The target is a dinitrogenase iron-molybdenum cofactor biosynthesis protein from Bacillota.

Target sequence: MKIAVTAQGPTLDSAIDPRFGRCRYLILADTLANDWTAIPNPVLGEPGGAGIAMAQRLAQEKVEALITGNVGPNAARALSAGGIPVYIAGGGTVRQALGDFREGRLAAASGPTVSAHSGT

Starting nanobody, numbered sequentially along the chain: QVQLVESGGGLVQAGGTLKLSCAASGSTSGIYNMAWYRQAPGKQRELVASIFTPGITFYADSVKGRFTISKDNAENTLYLRMNSLKPEDTAVYYCKASQNRGRSVDPYWGQGTQVTVSS

This is the structural model for those sequences.
């Protein structure tokens, strides 16, 4: 089971990146075991639509859940269409967010967490 | 309000098997995660296993491969099948549910069921 986390850096001790489409790194963790990889944002060069492109990439990676700070309306629709539930971390490290997720402490997003104006 | 009632605890010999149940009742809409925790005397409560809708599971390293968490969504009942039990598994086992309330999560806890594993 694969969990995606948006991060400011390439390790579990990196801070959460609250931006979904424009995050610095994507951390891919398998079932919260000690098996994880980090990749630089694979869609960072996309002209517009970064949130949609990232949602498509997560679906291609067969990601089963996303942990991030915020998602915009278009990204939220794309994640929903891909069957990827979103959980909101308020801050802290990737490691802390994965622990909070395991313990059911992260709220599930039911839709966008920012308005369309934010460009997130 | 969500009410959680655990059952199935008891005394068992090392190497034995038990199946715990947790029935959820009340206003259960929005529950997206259920879990088993345990607390041994003098120890902190620890996560044993958890399950998310639609079926994502996590296990503590100490129980991986021996314990199986499952949920019957029609009956709103959480299970823990515990195989190859060890004396160190002796604890009170608690059921927990996490209910999504928009941007926050409400936790609910059961009263616990005692599991005692004799050597």
């Amino acid at each position: 089971m694969k969990i995606a986390v948006t991060a400011q850096g390439p390790t579990l001790d990196s801070a959460i990146d609250p931006r979904f489409g424009r995050c610095r790194y994507l951390i891919l963790a398998d079932t919260l075991a000690n098996d994880w990889t980090a990749i630089p944002n694979p869609v960072l060069g996309e002209p517009g639509g970064a949130g949609i492109a990232m949602a498509q990439r997560l679906a291609q990676e067969k990601v089963e859940a996303l942990i991030t700070g915020n998602v915009g309306p278009n990204a939220a629709r794309a994640l929903s269409a891909g069957g990827i539930p979103v959980y909101i971390a308020g801050g802290g490290t990737v490691r802390q967010a994965l622990g909070d997720f395991r313990e059911g402490r992260l709220a599930a997003a039911s839709g966008p967490t920012v308005s369309a104006h934010s460009g997130t | 309000q969500v009410q959680l009632v655990e059952s199935g605890g008891g005394l068992v010999q090392a190497g034995g098997t038990l199946k715990l149940s947790c029935a959820a009742s009340g206003s259960t809409s929005g529950i997206y995660n259920m879990a088993w925790y345990r607390q041994a005397p003098g120890k902190q409560r620890e996560l044993v296993a958890s399950i998310f809708t639609p079926g994502i599971t996590f296990y503590a390293d100490s129980v991986k491969g021996r314990f199986t968490i499952s949920k019957d969504n029609a009956e709103n009942t959480l299970y823990l099948r515990m195989n190859s039990l060890k004396p160190e598994d002796t604890a009170v086992y608690y059921c927990k549910a996490s209910q999504n309330r928009g941007r926050s999560v409400d936790p609910y806890w059961g009263q616990g069921t005692q599991v005692t594993v004799s050597s």

All structures and effects on binding described here were predicted computationally, not measured in a laboratory.

The first round introduced Asn100Gln in the nanobody's CDR3, which outperformed the starting design in silico and became the baseline. Glutamine kept asparagine's contact and backbone hydrogen bond with target Ala108 and also reached Ala107, probably through its extra methylene.

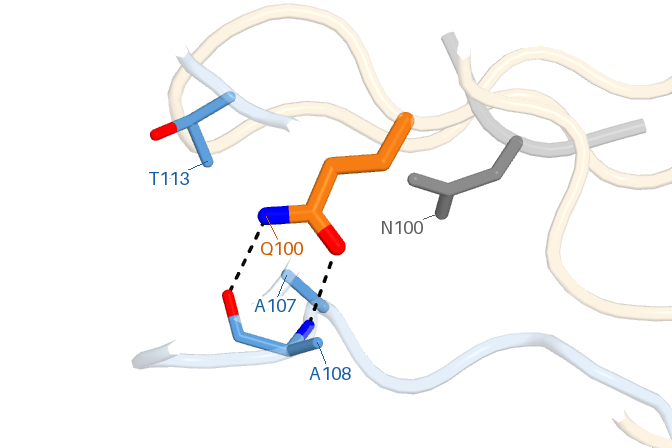
Asn100Gln near target Ala107, Ala108 and Thr113, with the old side chain gray, the new one orange and target residues blue. Each close-up shows one of several predicted models, with close polar atoms joined by dashes; a bond that most other predictions lack is treated as absent in the text.

Round 2 combined Thr57Ser and Phe58Met in CDR2 with Arg103Gly in CDR3. The predicted effect was strongly negative, and no reliable binding mode emerged. Binder Thr57 and Arg103 had only grazed the target, whereas Phe58 had rested against target Thr31, Phe101 and Arg102, making the lost ring the likeliest cause.

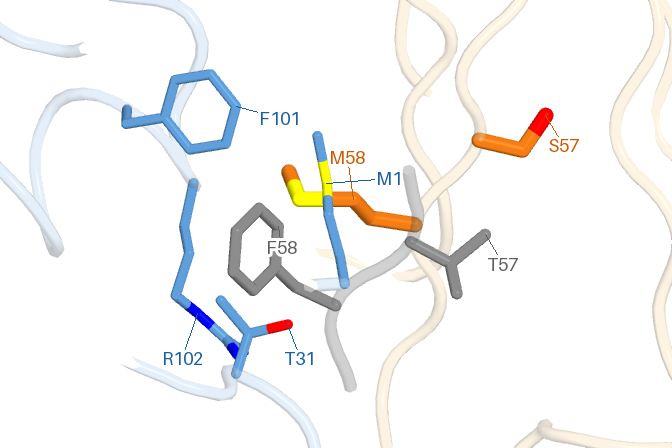
Phe58Met and Thr57Ser with target Met1, Thr31, Phe101 and Arg102.

Phe58Met was paired with the CDR3 mutation Ser98Asn in round 3, and the variant underperformed badly in silico. It could not be placed with confidence. Besides removing the ring, it altered a serine that hydrogen-bonded to the backbone of target Gly104, so either change could have been responsible.

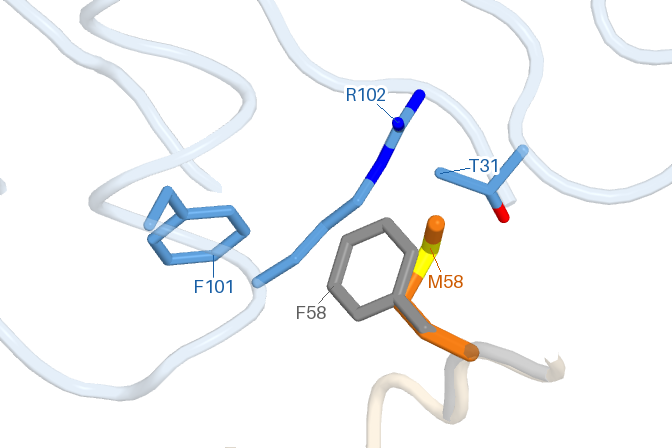
Phe58Met, overlaid on the earlier pose, beside target Thr31, Phe101 and Arg102.

Round 4 made Tyr32Ile and Asn33His in CDR1 and Phe52Leu in CDR2. Expected to be a stronger binder, this variant became the baseline. Binder Asn33 had simply touched target Gly104; histidine lay against Glu103 and Gly104 and hydrogen-bonded to the backbone of Arg102 and Gly104, at the end of a helix. Leu52 met target Tyr87 as well as Phe101. These gains apparently outweighed the loss of Tyr32's contact with Tyr87, its backbone hydrogen bonds to Gly104 and Leu106, and Gln100's packing against Ala108.

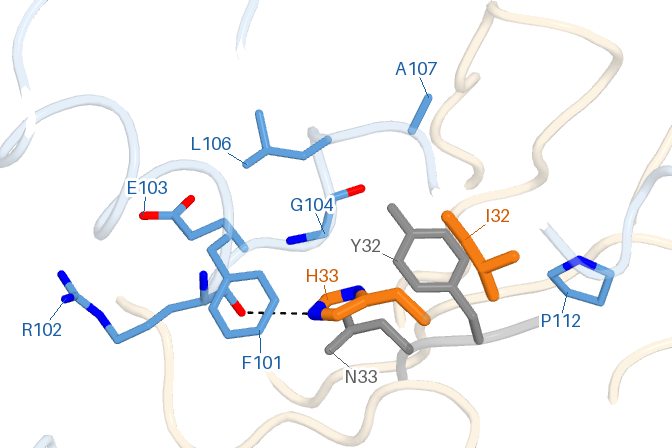
Asn33His and Tyr32Ile with target Phe101 through Gly104, Leu106, Ala107 and Pro112.

In round 5, Leu52Gly, Thr53Val and Gly102Pro were predicted to destabilize the complex severely, leaving its geometry uncertain. Glycine removed the side chain covering target Tyr87 and Phe101. Binder Thr53 had formed a backbone hydrogen bond with Tyr87, while Gly102 had no lasting contact, although proline might have distorted CDR3.

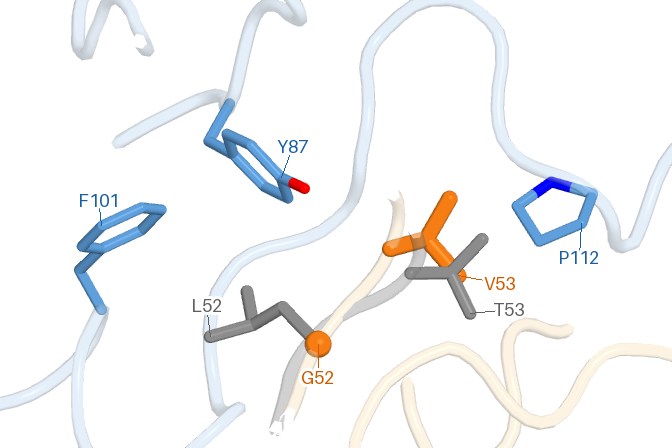
Leu52Gly and Thr53Val, overlaid on the earlier pose, near target Tyr87, Phe101 and Pro112.

Thr57Ile and Gly102Tyr followed in round 6, with a large negative predicted effect and no dependable model of the complex. The old contacts do not explain this: binder Thr57 had only brushed target Met1, and Gly102 had no steady partner. CDR3 may need glycine's flexibility there.

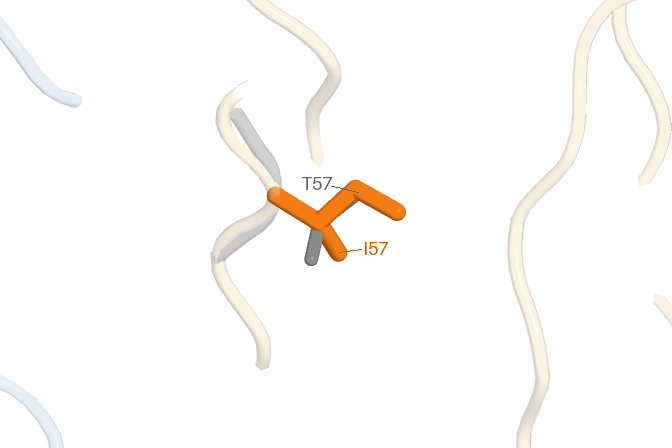
Thr57Ile overlaid on the earlier pose, with no target residue close enough to be drawn.

Round 7 tested Phe58Ile alone, which was expected to give a much weaker binder. No convincing pose was found. Isoleucine is also hydrophobic, so the surface formed by target Thr31, Phe101 and Arg102 seems to require the size and flat shape of phenylalanine.

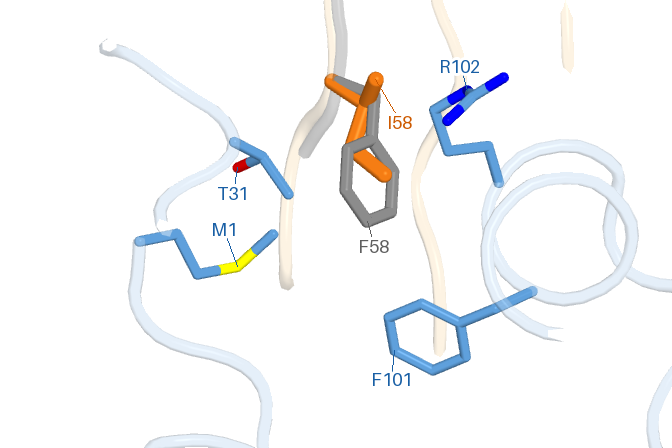
Phe58Ile, overlaid on the earlier pose, beside target Met1, Thr31, Phe101 and Arg102.

With His33Arg, Leu52Tyr and the CDR3 mutation Val105Tyr, the round 8 variant fell far below the baseline in silico. Binder Tyr52 added a hydrogen bond to the backbone of target Phe101, but Arg33 lacked histidine's bond to Gly104, and Tyr105 touched Gly104 instead of Ala107. Binder Ile56 traded target Met1 for Glu64, while Lys96 and Ser98 lost their bonds to the backbone of Glu103 and Gly104. The larger side chains may have crowded this polar network.

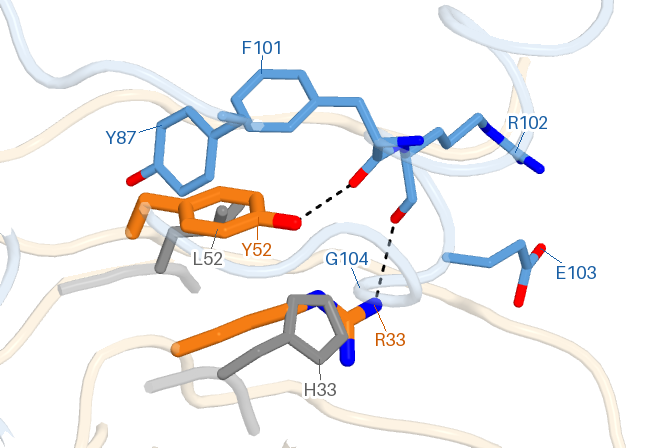
His33Arg and Leu52Tyr with target Tyr87 and Phe101 through Gly104.

Round 9 brought Pro54Ile in CDR2 and Arg103Asn in CDR3, which were predicted to stabilize the complex and were carried forward. Proline had made no steady contact, whereas isoleucine settled against target Pro85 and Tyr87, a plausible hydrophobic gain. Binder position 103 remained marginal, and framework Tyr37 gained packing against target Glu103.

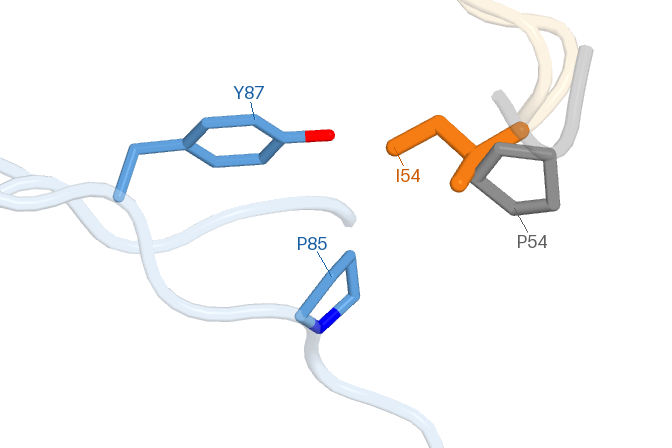
Pro54Ile beside target Pro85 and Tyr87.

Gly30Ser, Thr57Tyr and Asn103Arg performed about as well as the baseline in silico in round 10 and were not retained. Tyrosine turned a glancing contact with target Met1 into a fuller one. Binder position 30, in CDR1, still had no steady partner, and position 103 still only skimmed target Ala107.

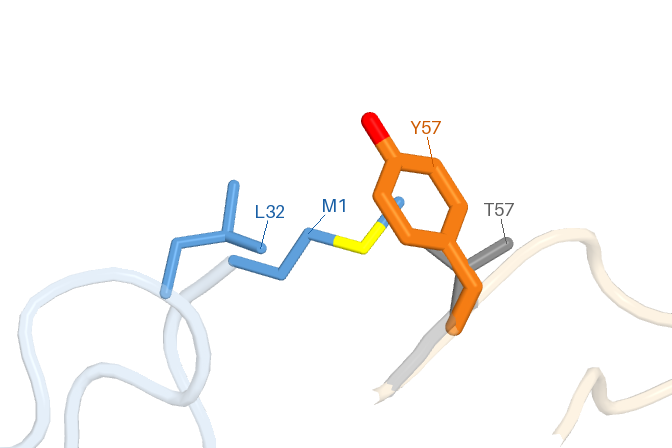
Thr57Tyr near target Met1 and Leu32.

Round 11 combined Ile32Ala, Leu52Phe and Thr57Tyr; the predicted effect was positive, and the variant became the baseline. Binder Tyr57 now lay against both Met1 and Leu32 of the target, Phe52 kept leucine's partners, and Ala32 gave up only a faint contact with Leu106. Binder Gln100 regained its packing against Ala108, while Ile54 lost Tyr87. Since Thr57Tyr had also appeared in the neutral round 10, the benefit may depend on the combination.

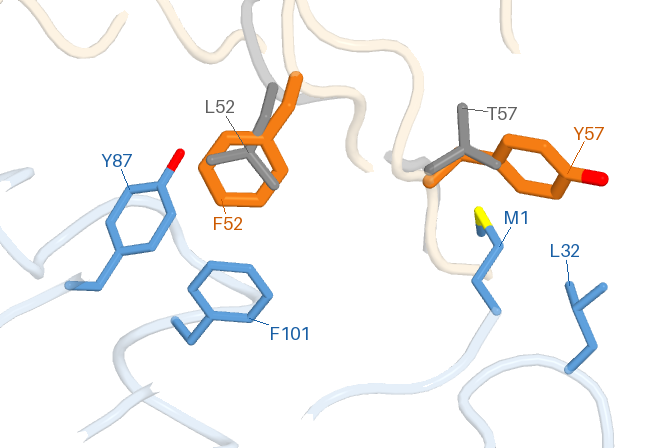
Leu52Phe and Thr57Tyr with target Met1, Leu32, Tyr87 and Phe101.

The single mutation Ser98Phe, in round 12, was predicted to destabilize the complex greatly. The nanobody no longer docked reliably. Phenylalanine cannot replace serine's side-chain hydrogen bond to the backbone of target Gly104 and was probably too bulky for the site.

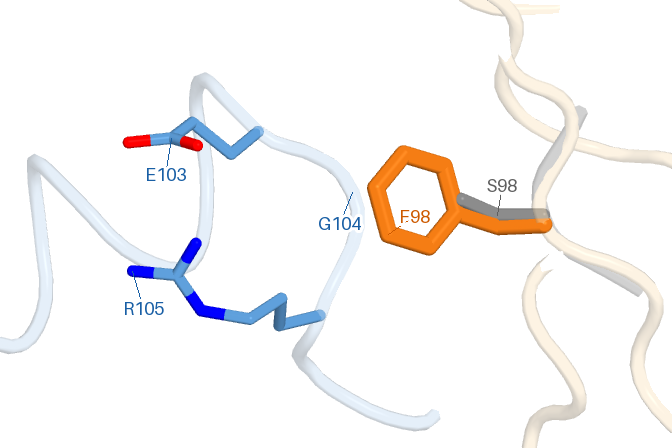
Ser98Phe, overlaid on the earlier pose, near target Glu103, Gly104 and Arg105.

Ser50Glu in CDR2, tested in round 13, was expected to make a far weaker binder and yielded no trustworthy pose. Serine had hydrogen-bonded to the backbone of target Arg102. A longer, negatively charged side chain would likely fit poorly near backbone carbonyls and target Glu103.

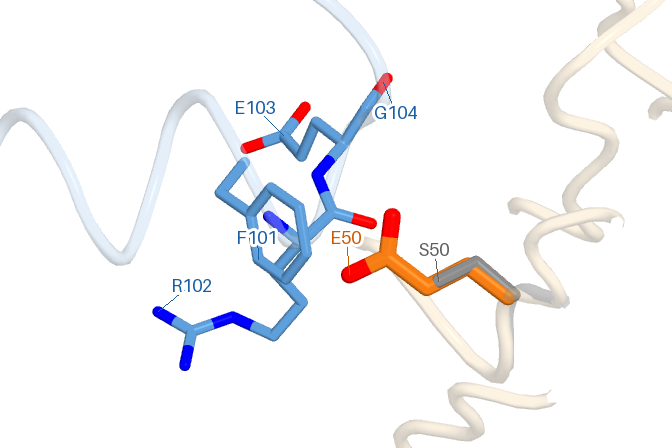
Ser50Glu, overlaid on the earlier pose, beside target Phe101 through Gly104.

Round 14 applied His33Met, Gly55Ala and Tyr57Asp, which underperformed by a wide margin in silico. The binding mode was unresolved. Methionine lacks histidine's hydrogen-bonding ring, and aspartate is ill suited to target Met1 and Leu32; binder Gly55 had merely grazed Met1. The individual contributions could not be separated.

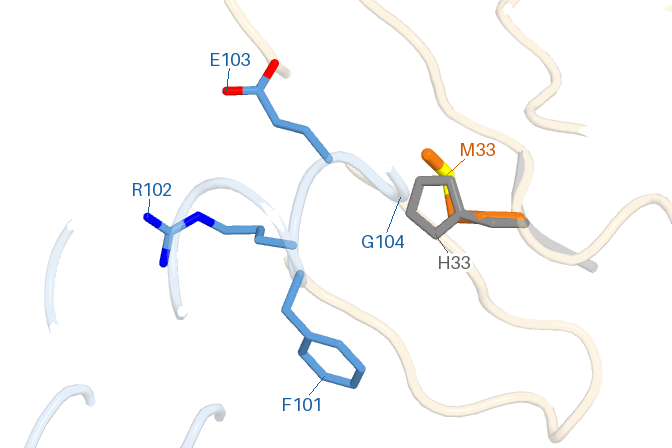
His33Met, overlaid on the earlier pose, with target Phe101 through Gly104.

For Ile56Leu, Phe58Tyr and Val105Glu in round 15, the predicted effect was sharply negative, without a credible complex. Binder Ile56 had fitted among target Met1, Ile3, Glu64 and Phe101, and Val105 against Ala107. Altered branching, a hydroxyl on the ring at position 58, or a charge replacing valine could each have disturbed the packing.

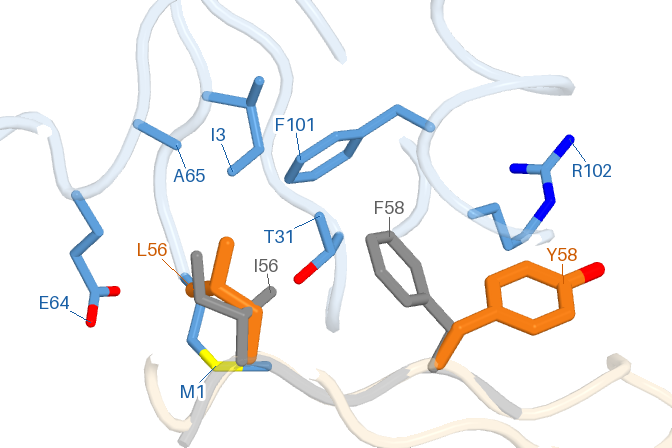
Ile56Leu and Phe58Tyr, overlaid on the earlier pose, with target Met1, Ile3, Thr31, Glu64, Ala65, Phe101 and Arg102.

Round 16 combined Phe58Ile, Lys96Asn and Ser98Tyr, which were expected to weaken binding greatly and gave no settled pose. Phe58Ile had been damaging by itself, and the other mutations replaced the CDR3 residues bonded to the backbone of target Glu103 and Gly104.

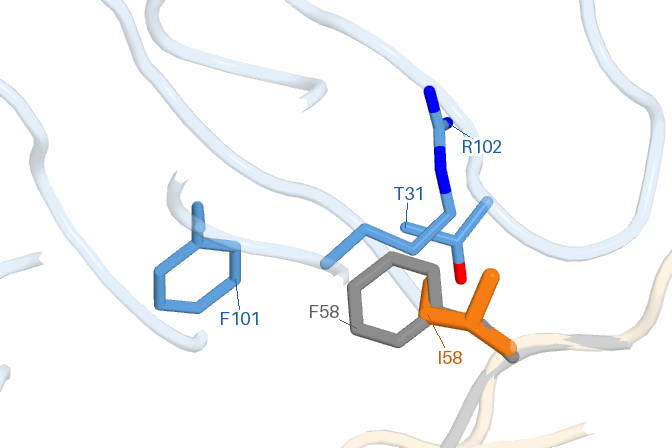
Phe58Ile, overlaid on the earlier pose, near target Thr31, Phe101 and Arg102.

The best design overall came from round 11 and far outperformed the start in silico, with a confidently modelled interface. It carried Tyr32Ala, Asn33His, Pro54Ile, Thr57Tyr, Asn100Gln and Arg103Asn, with position 52 restored to phenylalanine.

Final sequence: QVQLVESGGGLVQAGGTLKLSCAASGSTSGIAHMAWYRQAPGKQRELVASIFTIGIYFYADSVKGRFTISKDNAENTLYLRMNSLKPEDTAVYYCKASQQRGNSVDPYWGQGTQVTVSS

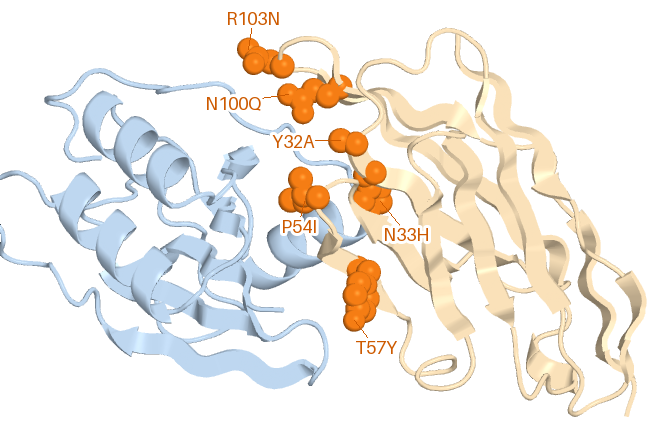
The final complex, with the target pale blue, the binder pale orange and side chains differing from the start as orange spheres.

Overall, the predictions favored a binder that hydrogen-bonds to the target backbone from Arg102 to Gly104, using small serines at positions 50 and 98 alongside His33 and Lys96, with Tyr37 engaging Glu103. Next to this network, they favored hydrophobic cover of target Phe101 and its surroundings: phenylalanine at binder position 58, phenylalanine or leucine at 52, isoleucine at 56 and, less certainly, tyrosine at 57. Toward target Ala107 and Ala108, glutamine was preferred to asparagine at binder position 100, with Val105 adding a nonpolar contact. The clearest changes to avoid were losing the Phe58 ring, adding bulk at Ser98 and placing a long acidic side chain at Ser50. Variants replacing binder Gly102 also fared poorly, although that change was never tested alone.